# Side chains at the interface: a minibinder for a Leptospira metallohydrolase

A phenylalanine sits in a surface loop of our target, a D-Ala-D-Ala carboxypeptidase family metallohydrolase from Leptospira. Facing it is a helical minibinder of 64 residues. Every structure and outcome here is a computational prediction, and none has been tested at the bench.

Target sequence: MEKFLRDHKVLSVVPAEQLLRQGTDWRQTESQPFAIPPRDIWPNILSTLRVIRDLILPEIGPVTVVSGFREAEYNRKAGGAKSSRHLQFSALDMIPDSEIDSVHLKEKLFVIWQKEGSARKIGVGLYSRNRFHIDTLGFRKWEK

Starting binder: SYEEQFEVYLSLLKKRIKELADLLDNYKGQSLKEVARRARQHAESISQLANAVIFALEKMKKAQ

In silico complex, binder last:
């Protein structure tokens, strides 16, 4: 995994094990904290990591990934959608490391999405507690 | 395979242990609040990785 990320110049975006985190509910769902995606879908994360490297980090600062690749069992137990982009290793849920408030976080993410989202097929979701979702499998946004 | 899981998680675990040690060794000249925050994030990753390594190892032994 790390050699693959390094060869594509995305190793320094977030710690590699964070991409393998299934989610925050792994103890409650009696699941594993990590899952390794099949090698044939590893390239799916590259466009998402490039969005984070080029667009998110410059505007929002460092982030912690709390959910990356999900196996179907974890996703079901955690209440995720059956067509979750996390199942395809294309989505990351993150929390900013800074104390940016939710209004400013939303404004920054929305501006990025407006400017670059169509070209990069960015899906952006806003959740409670400053958690946000980025994938690159369709130009869309949502809030919960 | 559990052998692949063991190798992947162990490699990451070793790196995060070294990074935590280096962070703490170099605490001088940095905000102690920021060093503590980063150290806690490393500790969480290390705990998760260690558990995953042990789980994989146990599954490999049962397969033998």
């Amino acid at each position: 995994m790390e050699k693959f990320l390094r060869d594509h110049k995305v190793l320094s975006v977030v710690p590699a094990e964070q991409l393998l985190r299934q989610g925050t509910d792994w103890r409650q769902t009696e699941s594993q904290p990590f899952a390794i995606p099949p090698r044939d879908i590893w390239p799916n994360i590259l466009s998402t990591l490039r969005v984070i490297r080029d667009l998110i980090l410059p505007e929002i600062g460092p982030v912690t990934v709390v959910s990356g690749f999900r196996e179907a069992e974890y996703n079901r137990k955690a209440g995720g959608a059956k067509s979750s982009r996390h199942l395809q290793f294309s989505a990351l849920d993150m929390i900013p490391d800074s104390e940016i408030d939710s209004v400013h976080l939303k404004e920054k993410l929305f501006v990025i999405w407006q400017k670059e989202g169509s070209a990069r097929k960015i899906g952006v979701g806003l959740y409670s507690r400053n958690r946000f979702h980025i994938d690159t499998l369709g130009f869309r946004k949502w809030e919960k | 395979s559990y052998e692949e899981q063991f190798e992947v998680y162990l490699s990451l675990l070793k790196k995060r242990i070294k990074e935590l040690a280096d962070l703490l060794d170099n605490y001088k000249g940095q905000s102690l609040k920021e060093v503590a925050r980063r150290a806690r994030q490393h500790a969480e990753s290390i705990s998760q990785l260690a558990n995953a390594v042990i789980f994989a190892l146990e599954k490999m032994k049962k397969a033998q």

That phenylalanine is the target's F34. From the binder's first helix, Y9 touches both F34 and the neighbouring I36, while L12, K15 and R16 meet the target's E2. From its second helix, L49 lies against the target's E17 and F34. We compare each mutant with the working design, meaning the best so far.

## K15S

What happens when the binder's K15 becomes serine? The mutant ranks better. The lysine forms a salt bridge with the target's E2, but also sits near the target's positive R6. Serine hydrogen-bonds to E2 instead, so relief from repulsion is a plausible explanation. Elsewhere, binder E19 comes close to the like-charged E2, and binder S45 loses its hydrogen bond to target R21. K15S is carried forward.

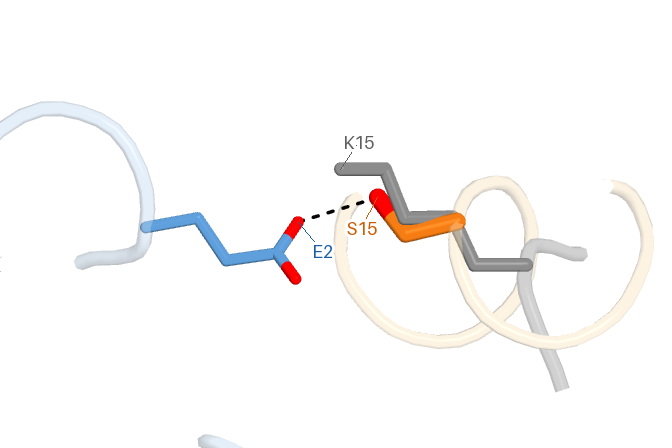
K15S beside target E2, with the old side chain gray, the new one orange and target residues blue. Throughout, dashed lines are the polar contacts of just the one model drawn; some don't hold up in repeat predictions, and the text doesn't count them.

## F55N

Can asparagine stand in for F55, on the binder's second helix? Predicted binding is essentially unchanged. Phenylalanine rests against the target's Q32, which asparagine hardly reaches, while the hydrogen bond from binder S45 to target R21 returns. The ring seems dispensable, but the working design keeps it.

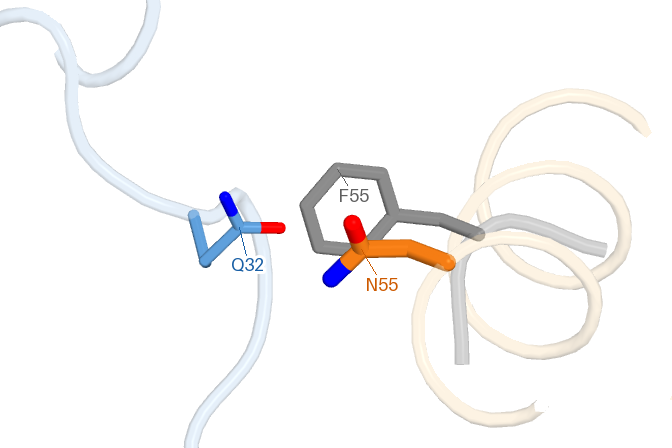
F55N beside target Q32.

## Q48S

And if the binder's Q48, on the same helix, shrinks to serine? It ranks about the same. Both residues touch the target's F34, but only glutamine hydrogen-bonds to target R21, which suggests that this bond adds little. Q48 stays.

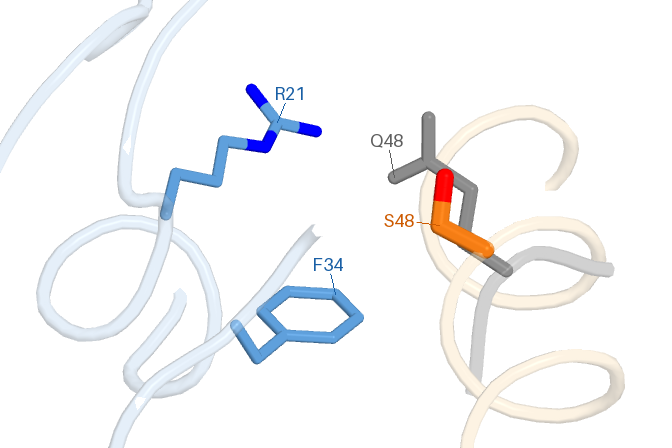
Q48S with target R21 and F34.

## E19D and A52S

What do E19D and A52S, one on each binder helix, do together? Predicted affinity is higher. The shorter aspartate no longer crowds the target's negative E2, and serine touches target F34 as alanine does. Binder R16 also gains contact with target P15. Less repulsion may be the reason, though neither substitution is tested alone. Both join the working design.

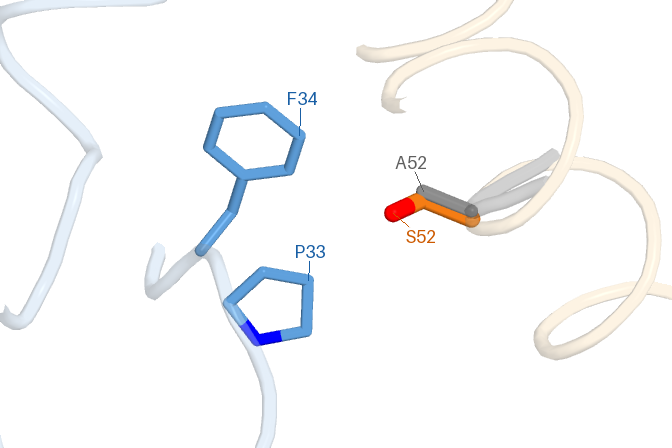
A52S with target P33 and F34.

## Y9A

Suppose the binder's Y9 becomes alanine: what would you expect? Predicted binding is greatly reduced. Tyrosine lies across the target's F34 and I36, whereas alanine makes no lasting contact. A methyl group presumably leaves this hydrophobic patch uncovered, and a new salt bridge from binder E4 to target R39 does not make up the loss. Y9 is retained.

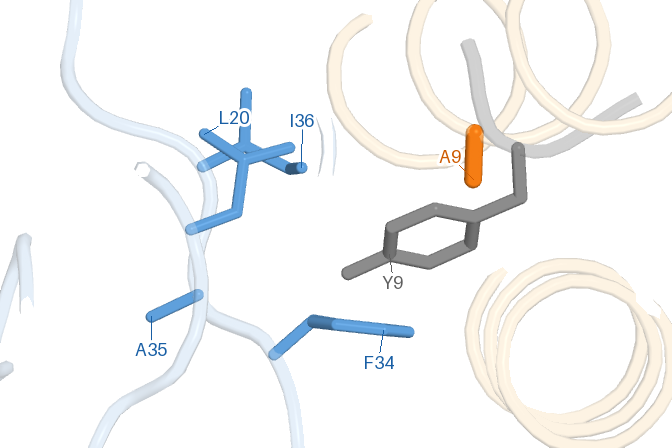
Y9A with target L20, F34, A35 and I36.

## R37L

How does leucine fare in place of R37, on the binder's second helix? The ranking hardly moves. Arginine leans on the target's D97 and forms a salt bridge with it, while leucine has no regular partner. The hydrogen bond from binder Q41 to target T64 goes too, so these polar links appear to count for little. The substitution is not kept.

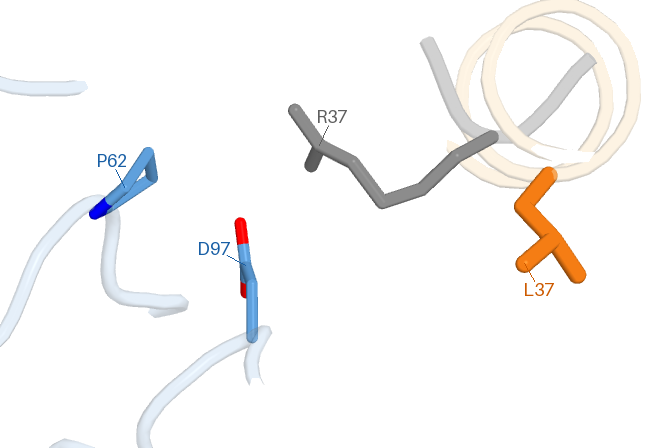
R37L with target P62 and D97.

## L49P

What about proline at the binder's L49? This mutant ranks far worse. Leucine nestles against the target's E17 and F34, but with proline the binder cannot be placed reliably. Proline lacks the backbone hydrogen that a helix uses, so it may distort the second helix as well as remove leucine's packing. Leucine stays.

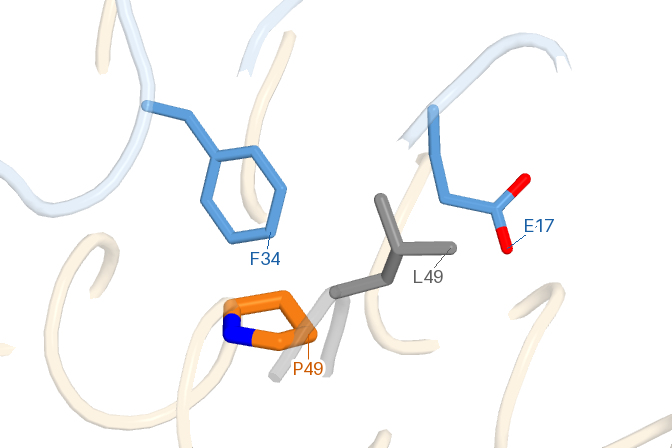
L49P with target E17 and F34.

## S15M and L49E

How does the binder respond to S15M paired with L49E? Predicted affinity is much lower. No trustworthy arrangement of the complex emerges, so we can reason only from the old contacts. Methionine lacks the hydroxyl with which S15 can bond to target E2, and glutamate would put a negative charge beside target E17 and F34. Either could contribute, and neither is kept.

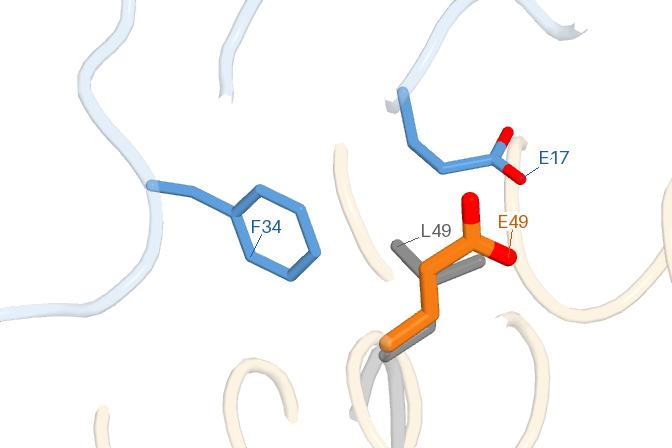
L49E with target E17 and F34, the mutant overlaid on the earlier design's pose.

## L49D

What does aspartate at binder position 49 do on its own? Predicted binding is sharply reduced. Leucine's fit against target E17 and F34 gives way to an uncertain docking. A short acid probably covers the aromatic ring poorly, and may repel E17 too. The working design is unaltered.

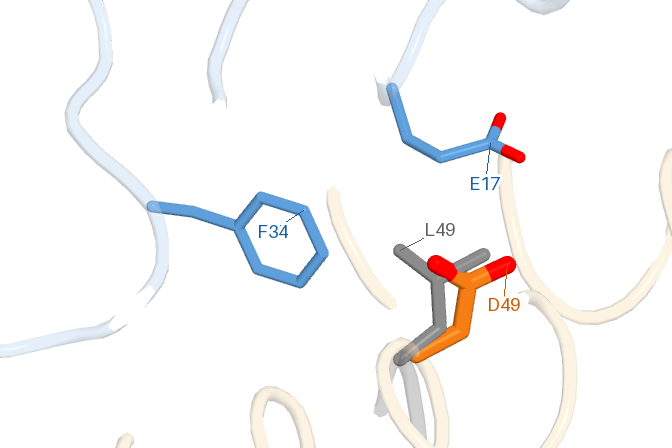
L49D with target E17 and F34, superimposed on the earlier design's pose.

## V8I

Does one extra carbon matter, as in V8I on the binder's first helix? Yes, predicted binding is improved. Valine touches the target's I36, and isoleucine keeps that contact while reaching target W42. Fuller hydrophobic packing is a likely cause, although a salt bridge also forms between binder E4 and target R39. V8I is adopted.

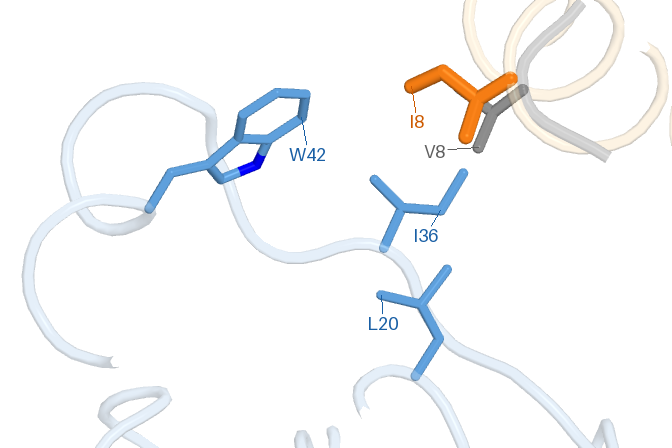
V8I with target L20, I36 and W42.

## E4L

What follows from E4L, one turn earlier on that helix? Predicted affinity is about level. The salt bridge to target R39 disappears, and leucine only grazes target I36 and R39. That bridge therefore seems a minor contributor, which supports the packing explanation for V8I. The binder keeps E4.

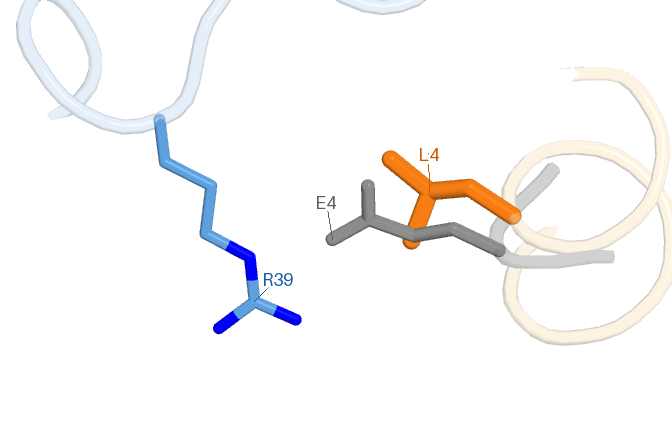
E4L beside target R39.

## Q5Y and Y9F

What if the first helix takes both Q5Y and Y9F? The pair ranks worse. Binder position 5 still touches target I36, and position 9 still meets target F34 and I36, so the contacts do not explain the drop. Added bulk at one site or the missing hydroxyl at the other could be responsible. Both are set aside.

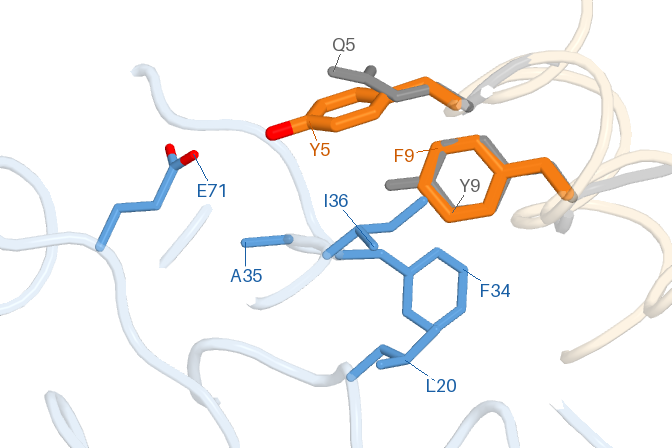
Q5Y and Y9F with target L20, F34, A35, I36 and E71.

## L12M

Where does methionine at the binder's L12 leave us? It ranks about level with the working design. Leucine contacts the target's E2 and E17; methionine adds target M1, A16 and L20, plus a backbone hydrogen bond to E2. Binder S11 and S45 gain hydrogen bonds, but binder R16 loses its salt bridge to E2. Broader contact need not mean a better rank, and L12 remains.

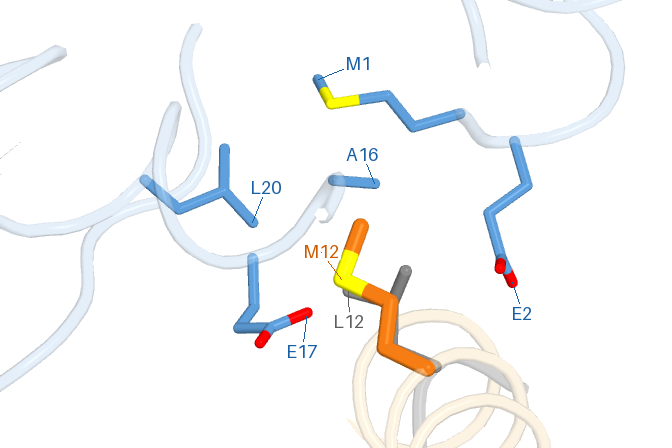
L12M with target M1, E2, A16, E17 and L20.

## S45T

Is threonine any different from serine at binder position 45, on the second helix? Predicted binding is much the same. Threonine still touches target E17 but lacks serine's hydrogen bond to it. Binder R37 loses its salt bridge and binder Q41 its hydrogen bond, again with little apparent cost. Serine stays.

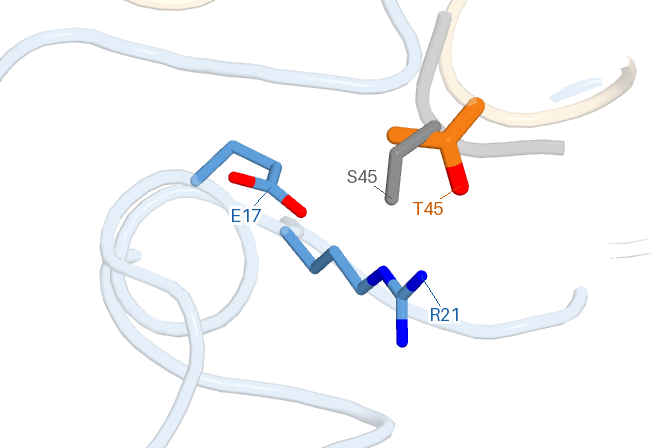
S45T with target E17 and R21.

## F55R

What does arginine do in place of the binder's F55? Predicted affinity is higher. Both side chains rest against target Q32, and binder S45 regains its hydrogen bond to target R21. That bond also returns with F55N, to no benefit, so it is unlikely to be the whole reason. Perhaps arginine suits the site by being both polar and long enough to reach Q32. F55R enters the working design.

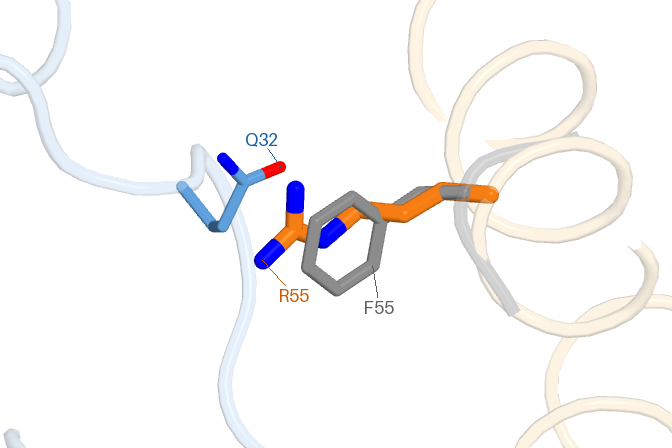
F55R beside target Q32.

## L49K

How does a positive charge fare at binder position 49, with L49K? The mutant ranks far worse and is dropped. Lysine might in principle pair with target E17, yet no dependable binding position is found. Since acid, base and proline all fare badly, the shared problem is probably the loss of leucine's nonpolar fit against target E17 and F34.

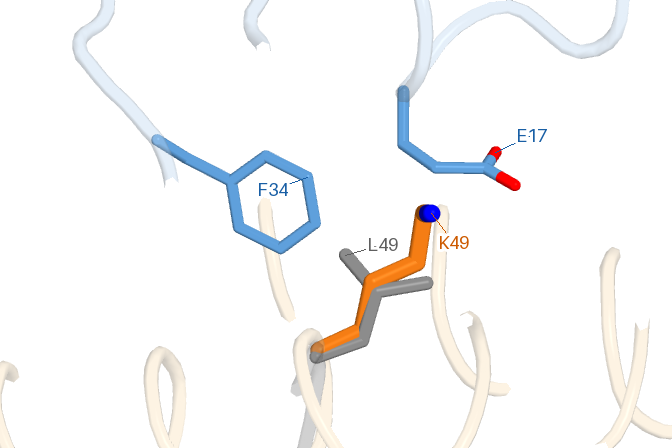
L49K with target E17 and F34, placed on the earlier design's pose.

## The resulting design

The best design of the series carries V8I, K15S, E19D, A52S and F55R. It ranks far better than the start, and its interface is predicted with confidence.

Final binder: SYEEQFEIYLSLLKSRIKDLADLLDNYKGQSLKEVARRARQHAESISQLANSVIRALEKMKKAQ

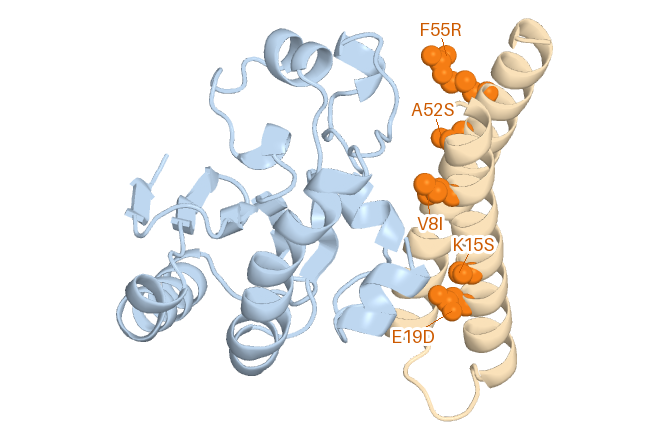
The final complex, with the target pale blue, the binder pale orange and side chains that differ from the start as orange spheres.

## What does this target want from a binder?

The predictions favor hydrophobic cover for the target's F34 and I36. On the binder, that means leucine at 49, tyrosine at 9 and isoleucine at 8, which extends to target W42.

Near the target's E2, they favor a small, neutral hydrogen-bonding residue at binder position 15. Aspartate at 19 and serine at 52 are supported only as a pair. Binder R16 forms salt bridges with target E2 and E17, but is never varied. Opposite target Q32, arginine is the preferred residue of those tried at 55.

Binder positions 4, 12, 37, 45 and 48 each tolerate the substitution tried, even where a salt bridge or hydrogen bond is lost. The predictions count against Q5Y combined with Y9F, and much more heavily against alanine at 9 and proline or a charged side chain at 49.